# Fitting a nanobody to a bacterial DUF5678 protein

The starting design is a nanobody (VHH) that rests all three of its binding loops on a bacterial DUF5678 domain-containing protein. Every structure and outcome here comes from computation, and none has been measured at the bench.

Target sequence, possibly one domain of the protein: MTDKKRFLEKNSILIKEFDRYVLEHPAFANKIPDNALVVMHLEGDDEFNNWAKETAQSVAEKDNPIVYVTITELKPVRSRIEKLKLELAA

Starting nanobody: EVQLVESGGGVVQPGRSLRLSCAASGFTISDYYMHWVRQAPGKGLEWIGNIGTIGGTNYNPSLKSLVTISRDDSTNTLYLQMNSLRAEDTAIYYCARDIFFIGKSPSPGGLDYWGKGTLVTVSS

Folding the sequences together gives this model.
């Protein structure tokens, strides 16, 4: 239960990163079959990767190719602020 | 706890439009791919479409011109807009959460939480 919740939260983070990546790289989306189950893997996290693989294999239908997207490196978390203004209130 | 509650079903005349709602609780709807699926009387499940984490949509090609999926993140609600309804659109309509995958046409087995459905009857 707790492990499943932790894995689901990580999976959601990675799916969001992948959706943003594909938005910026639309030609990459053409490599993914229309009915594919796209499974996120993060290099270096064997526990999560095993959970994702086993879960995908348990639910895949015969017409669902499984495509693994292995993220080998994530950029460090940093501010998305491009510009700011500081104003002191009275 | 995760819950999905569909609403907006009912009896409508052919040619009319109808908007269904799916209120989600226990999770943030924009964290997952969300799906609409329907089941006509005596038939199997038919996938309608989905909406992804950043708002991209995918549709069953046979329904693409008739439906629009959207969501309101501030109310955690998924929507299905259906236009030019016909008798063959009579079905129970379900919303469902996809826990694993970015799919254009997911299997029904990948959807871990379903609403109880809302009945749409198109009757002349």
């Amino acid at each position: 239960m707790t492990d499943k919740k932790r894995f689901l939260e990580k999976n959601s983070i990675l799916i969001k990163e992948f959706d943003r990546y594909v938005l910026e790289h639309p030609a990459f989306a053409n490599k993914i079959p229309d009915n594919a189950l796209v499974v996120m893997h993060l290099e270096g996290d064997d526990e999560f990767n095993n959970w994702a693989k086993e879960t995908a294999q348990s639910v895949a239908e015969k017409d669902n190719p499984i495509v693994y997207v292995t993220i080998t490196e994530l950029k460090p978390v940093r501010s998305r602020i491009e510009k700011l203004k500081l104003e002191l209130a009275a | 706890e995760v819950q999905l509650v569909e609403s907006g079903g009912g009896v409508v005349q052919p040619g009319r439009s109808l908007r269904l709602s799916c209120a989600a609780s226990g999770f943030t709807i924009s964290d997952y791919y969300m799906h609409w699926v329907r089941q006509a009387p005596g038939k199997g499940l038919e996938w309608i479409g989905n909406i992804g984490t950043i708002g991209g949509t995918n549709y069953n090609p046979s329904l693409k011109s008739l439906v629009t999926i959207s969501r309101d993140d501030s109310t955690n609600t998924l929507y299905l807009q259906m236009n030019s309804l016909r008798a063959e659109d009579t079905a129970i309509y379900y919303c469902a959460r996809d826990i694993f995958f970015i799919g254009k046409s997911p299997s029904p087995g990948g959807l871990d939480y379903w609403g109880k459905g809302t009945l749409v009857t198109v009757s002349s």

Numbering is sequential along each chain, with no antibody scheme. CDR1 and CDR2 lie against a target helix: binder D31 forms a salt bridge with target K16, binder Y33 and T53 hydrogen-bond to target D19, and binder I54 leans on target D19, R20 and L23. In CDR3, I99 meets target L8 and N11, F100 covers target T55 and V59, F101 touches target V38, and K104 pairs with target D34.

## Round 1

Q: What does T53S/G103Y do to the starting design?

A: It comes out behind in the prediction. In CDR2, serine keeps contact with target K16 but loses threonine's hydrogen bonds to target D19. In CDR3, tyrosine reaches target A29 and I32, which glycine did not, while binder K104 loses its backbone bond to target D34. Either swap could be responsible.

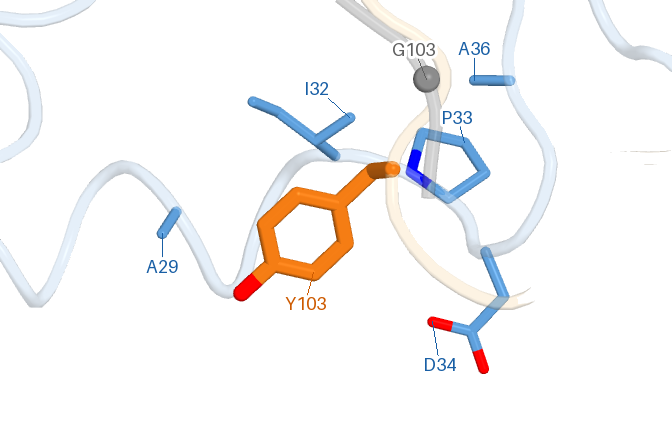
G103Y, with the old residue gray, the new one orange, and target A29, I32, D34 and A36 blue. Dashes in these pictures mark polar contacts in a single prediction; the text follows the consensus of the predictions, so the two can differ.

## Round 2

Q: What if the pair is T53S/K104L?

A: Predicted binding is weaker than the start's. Serine again misses target D19, and leucine in CDR3 gives up lysine's salt bridge and backbone bond to target D34. Polar links to two acidic residues vanish together, so their costs cannot be separated.

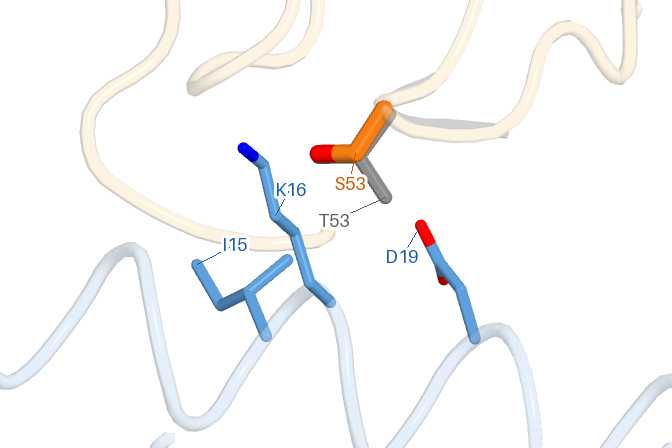
T53S beside target I15, K16 and D19.

## Round 3

Q: How does G56R/G103K, adding two positive charges, fare?

A: It is a predicted gain, and both swaps carry forward into the best design so far. Where glycine only brushed target A36, K103 hydrogen-bonds to the backbone of target A29 and I32 and forms a salt bridge with target D34. R56 in CDR2 merely grazes target V22 and L23. Lysine looks the likelier contributor, though neither swap is tested alone.

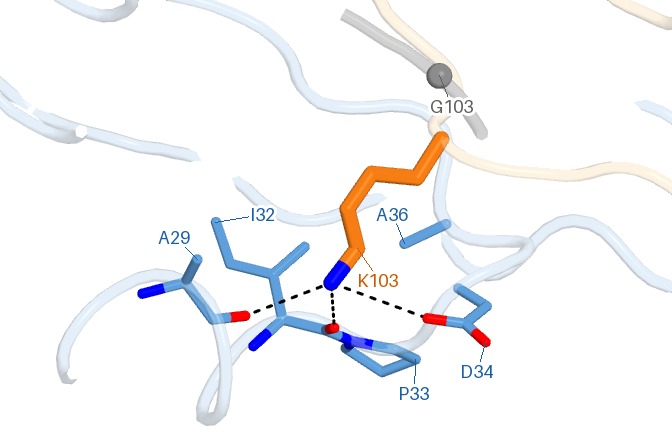
G103K with target A29, I32 and D34.

## Round 4

Q: Does I99L, exchanging isomers in CDR3, matter?

A: The swap is computed to be unfavorable. Isoleucine rests against target L8 and has a backbone hydrogen bond to target N11; leucine hardly reaches the first and loses the second. Neighboring binder F100 also leaves target V59, suggesting that side-chain shape here helps position the loop.

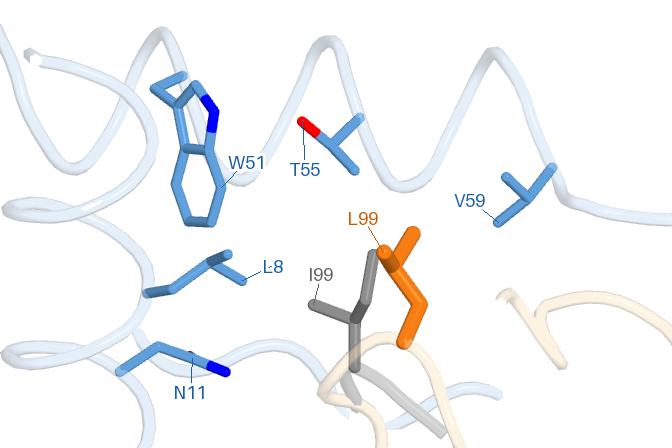
I99L among target L8, N11, T55 and V59.

## Round 5

Q: What happens with T53S alone?

A: It falls far behind the best design so far in the prediction. Contact with target K16 survives, but the hydrogen bond to target D19 goes. Both side chains carry a hydroxyl, so threonine's extra methyl group probably helps aim it toward the carboxylate.

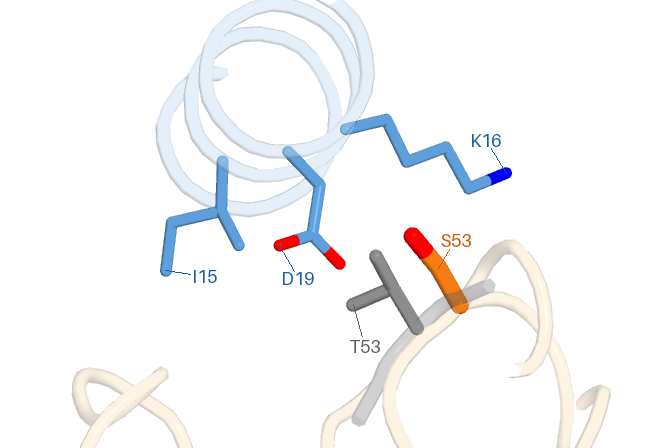
T53S near target K16 and D19.

## Round 6

Q: Where does K103G/G110V, both in CDR3, leave the design?

A: Predicted binding is about unchanged, and the pair is not kept. Removing lysine sacrifices its bonds to target A29, I32 and D34, while valine finds target L37, which glycine did not reach. A loss and a gain may be cancelling.

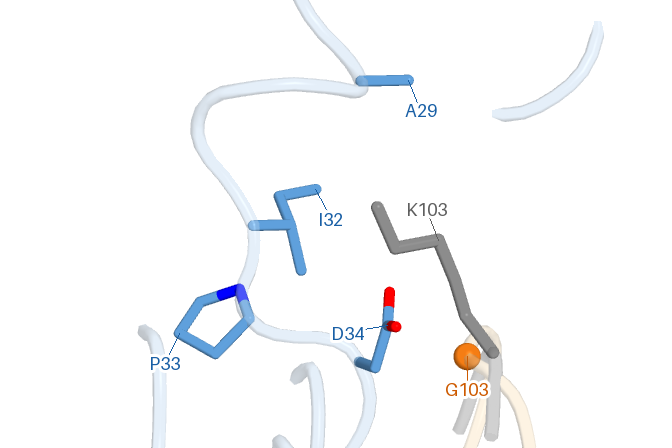
K103G beside target A29, I32 and D34.

## Round 7

Q: What does G110I do with binder K103 still in place?

A: It outperforms the best design so far in silico and is carried forward. Glycine scarcely met target V59, whereas isoleucine settles against target L37, V59 and N64. A branched hydrocarbon plausibly fills unused space beside the target's leucine and valine.

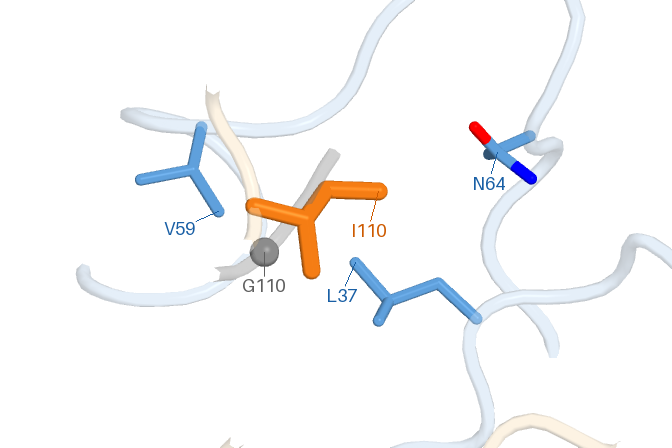
G110I with target L37, V59 and N64.

## Round 8

Q: How does CDR3 respond to I99P?

A: The result is a large predicted loss. Proline retains the backbone hydrogen bond to target N11 but loses the packing against target L8. Leucine loosened that contact too, so it probably matters, and proline's ring may also constrain the loop.

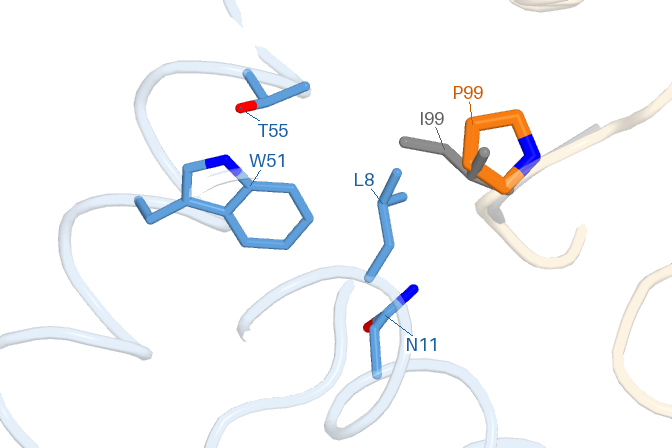
I99P near target L8, N11, W51 and T55.

## Round 9

Q: What comes of I102L/K104G in CDR3?

A: Predicted binding is stronger, and both swaps join the best design so far. L102 keeps target N35 and trades target A36 for L37. G104 gives up the salt bridge to target D34 but preserves the backbone bond, while binder K103 still supplies a charge partner. Better packing or glycine's backbone freedom could explain the gain.

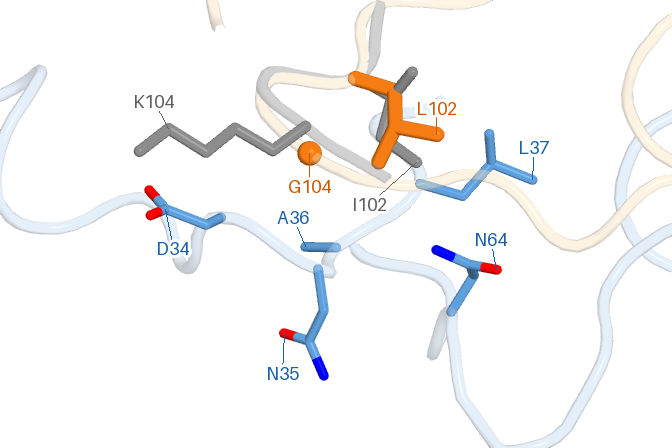
I102L/K104G beside target D34, N35, A36 and L37.

## Round 10

Q: What about F101N/S105G, two smaller residues in CDR3?

A: The pair underperforms by a wide margin in silico. F101 touches target F18, D19, V22, I32 and V38, bonding to the last backbone to backbone; asparagine only rests against target I15 and V38. Glycine loses serine's backbone bond to target N64. Vacating the largely hydrophobic patch is a likely cause, though not an isolated one.

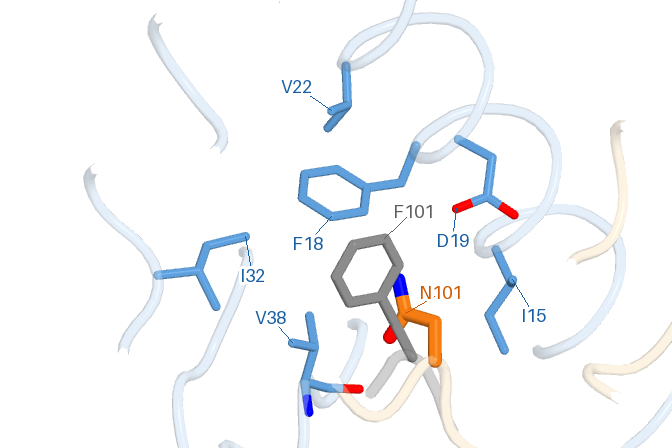
F101N among target I15, F18, V22, I32 and V38.

## Round 11

Q: How does the larger side chain of I110W compare?

A: It is computed to be strongly unfavorable. Tryptophan keeps isoleucine's partners, target L37, V59 and N64, and adds a hydrogen bond to the V59 backbone. However, binder L102 leaves target N35, and binder G104 loses its bond to target D34. The bulky ring may displace the rest of CDR3.

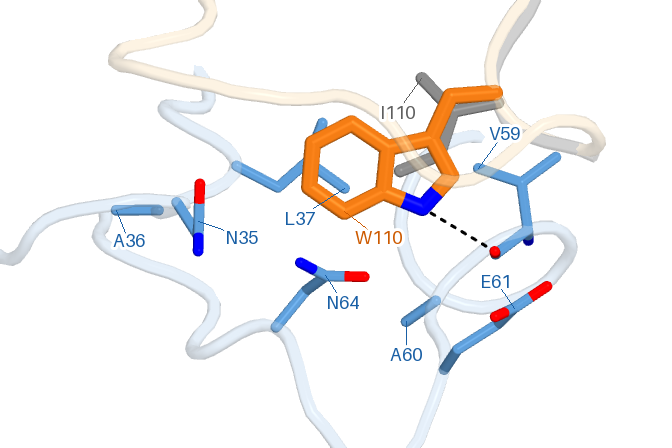
I110W with target N35, L37, V59 and N64.

## Round 12

Q: What follows from T53Y/S107N?

A: Predicted binding is much weaker. Tyrosine spreads across target S12, I15 and K16 but forfeits threonine's bonds to target D19. In CDR3, asparagine extends serine's hydrogen bonding from target N64 to E61 and D63 as well. Even with a new salt bridge from binder R56 to target D19, the additions apparently cannot offset what is lost.

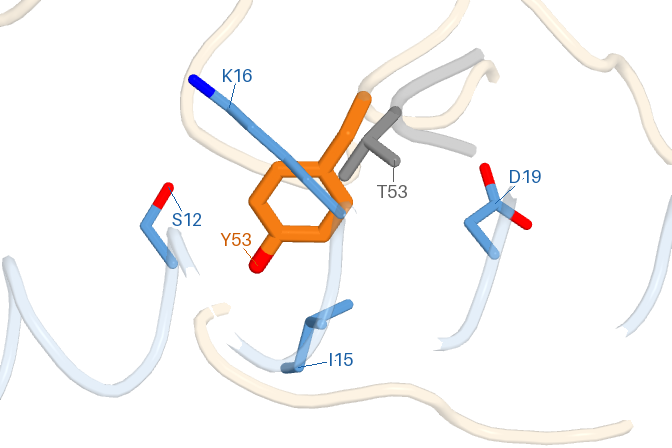
T53Y beside target S12, I15, K16 and D19.

## Round 13

Q: Which way does Y33R/G109I move the design?

A: It comes out far behind in the prediction. In CDR1, arginine replaces tyrosine's packing and hydrogen bond at target D19 with a salt bridge, and nearby binder D31 loses its backbone bond to target S12. In CDR3, isoleucine presses on target V59 and E61, where glycine made little contact. Losing the ring or crowding the loop could be the cost.

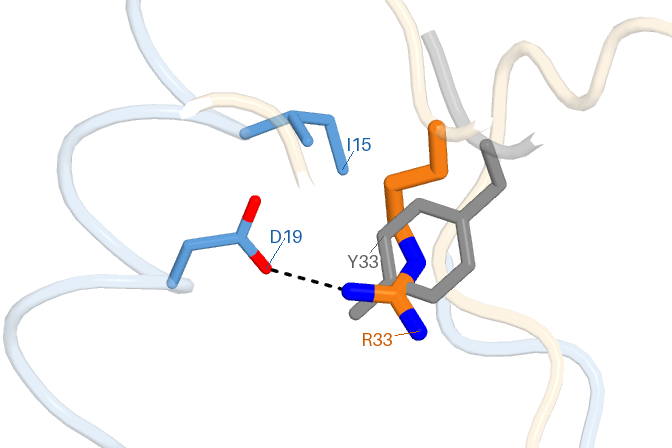
Y33R with target I15 and D19.

## Round 14

Q: What does T53K do so close to target D19?

A: It brings a large predicted loss. Lysine does not pair with the aspartate, and instead hydrogen-bonds to target S12 and lies along target I15 and K16. Binder Y33 also loses target I15. Serine, tyrosine and lysine all drop the bonding to target D19, which points to a shared cause.

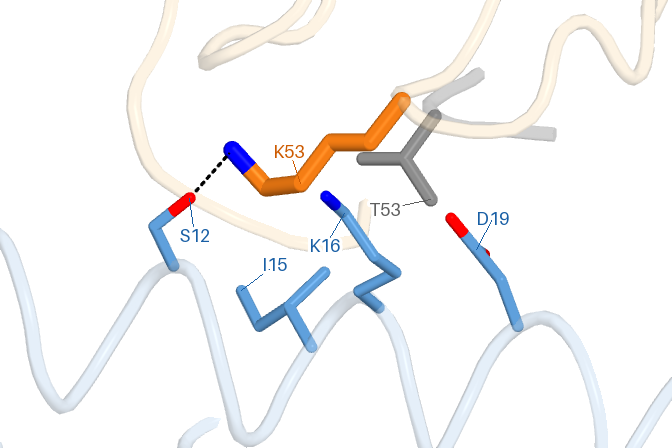
T53K among target S12, I15, K16 and D19.

## Round 15

Q: How does S30R/G104N turn out?

A: It underperforms heavily in silico. Binder position 30 in CDR1 only skims target K16 before and after. Asparagine loses glycine's backbone bond to target D34, as leucine lost lysine's in round 2. That bond may matter, but the contacts do not clearly explain so large a drop.

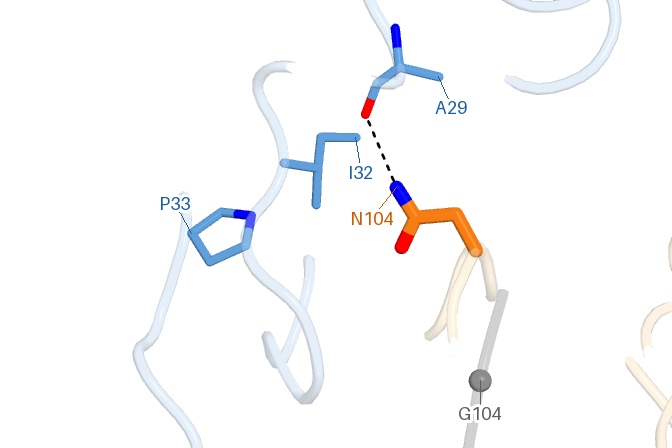
G104N, with the old binder laid onto the new pose, near target A29, I32 and P33.

## Round 16

Q: What happens when F100G/K103G removes two CDR3 side chains?

A: Predicted binding is far weaker. The packing of F100 against target L37, V39, T55, A56 and V59 disappears, as do lysine's bonds to target A29, I32 and D34. The nanobody shifts, and its F101 moves from target F18 and D19 toward V39, W51 and A52. The missing side chains may together have held the loop in register.

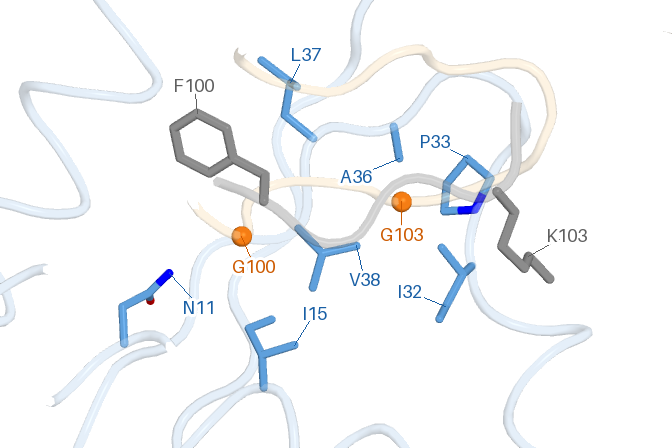
F100G/K103G with target N11, I32, A36 and L37.

## Round 17

Q: What is the effect of L102P in mid-CDR3?

A: The two designs are roughly level in the prediction, so leucine stays. Proline gives up target N35 and L37 and finds no lasting partner, while binder K103 gains a backbone bond to target N35. Either leucine's packing contributes little or the new bond may compensate.

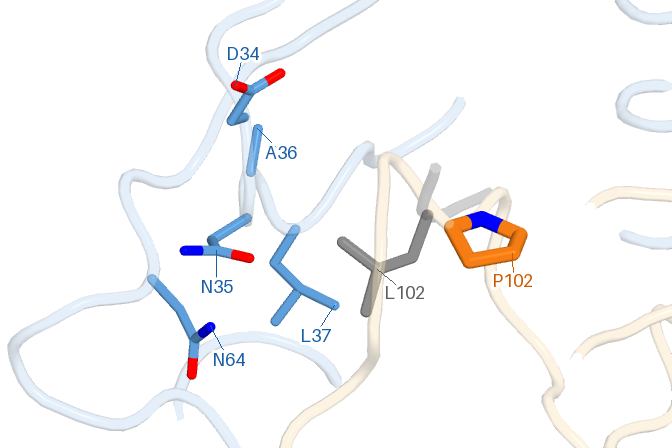
L102P near target N35, A36 and L37.

## Round 18

Q: And how does F100P/S105H fare?

A: The pair is computed to be highly unfavorable. Proline touches target I15 in place of phenylalanine's broad hydrophobic patch, and the backbone bond from binder position 105 switches from target N64 to N35. Binder I99 also loses its bond to target N11. Together with round 16, this suggests that the ring matters, although both rounds include a second swap.

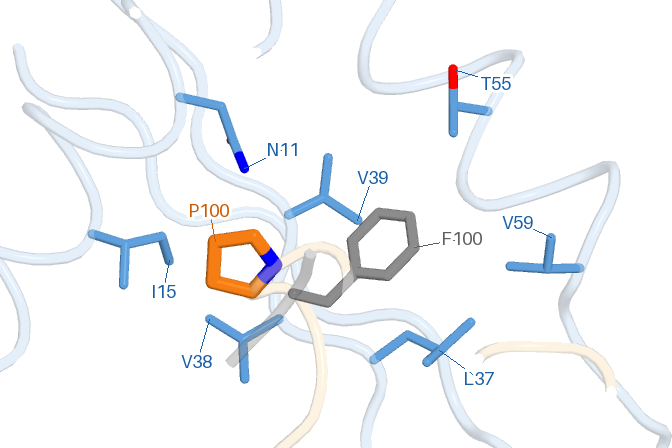
F100P among target I15, L37, V39, T55 and V59.

## Round 19

Q: What does Y33R/G109K do?

A: The predicted loss is large. Arginine again forms a salt bridge with target D19 in place of tyrosine's packing and hydrogen bond. Lysine rests on target V59, which glycine only grazed, and binder F100 loses that same residue. As in round 13, either position could be responsible.

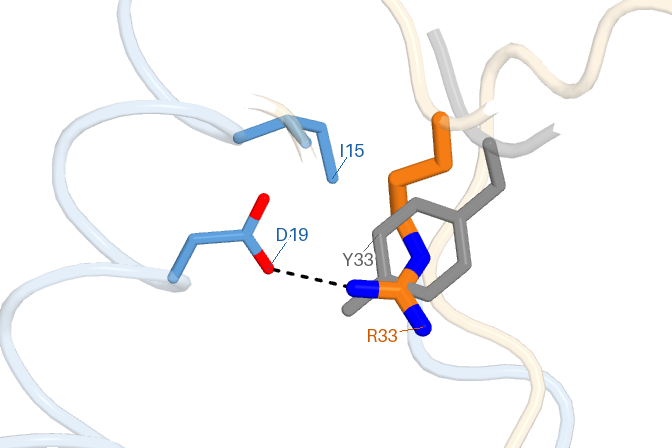
Y33R beside target I15 and D19.

## The resulting design and its lessons

The best design overall comes from round 9 and carries G56R/I102L/G103K/K104G/G110I. Its predicted binding is far stronger than the start's, and its interface is modelled with confidence.

Final nanobody: EVQLVESGGGVVQPGRSLRLSCAASGFTISDYYMHWVRQAPGKGLEWIGNIGTIGRTNYNPSLKSLVTISRDDSTNTLYLQMNSLRAEDTAIYYCARDIFFLKGSPSPGILDYWGKGTLVTVSS

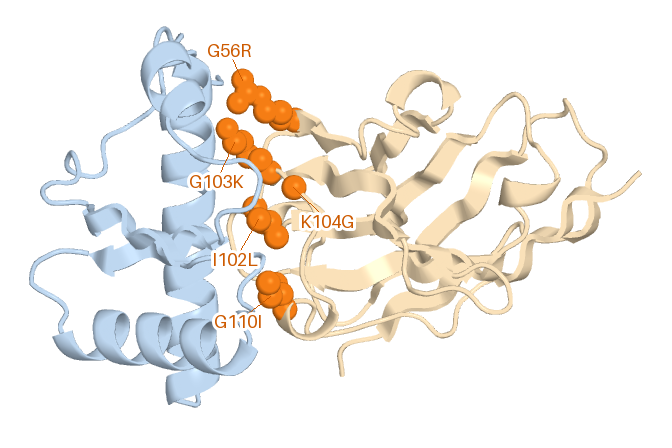
The whole final complex, with the target pale blue, the binder pale orange, and side chains that differ from the start as orange spheres.

Along the helix bearing target K16 and D19, the predictions favor precise polar contacts. Binder position 53 wants threonine, since serine and lysine each bring a large predicted loss alone. Binder Y33 shares the same aspartate, and neither design with arginine there is favored.

For the target's hydrophobic surfaces, the predictions favor isoleucine at binder positions 99 and 110, both supported by single swaps. They also favor the rings of binder F100 and F101, on the evidence of paired swaps. At the loop around target D34, they favor lysine at binder position 103 and a residue at 104, such as glycine, that keeps the backbone bond. Binder position 102 appears more tolerant.

The swaps to avoid, by these predictions, are leucine or proline at binder position 99, tryptophan at 110, small replacements for either phenylalanine, and possibly large residues at 109. New contacts appear most useful when they fill open space and leave the bonds to target D19 and D34 in place.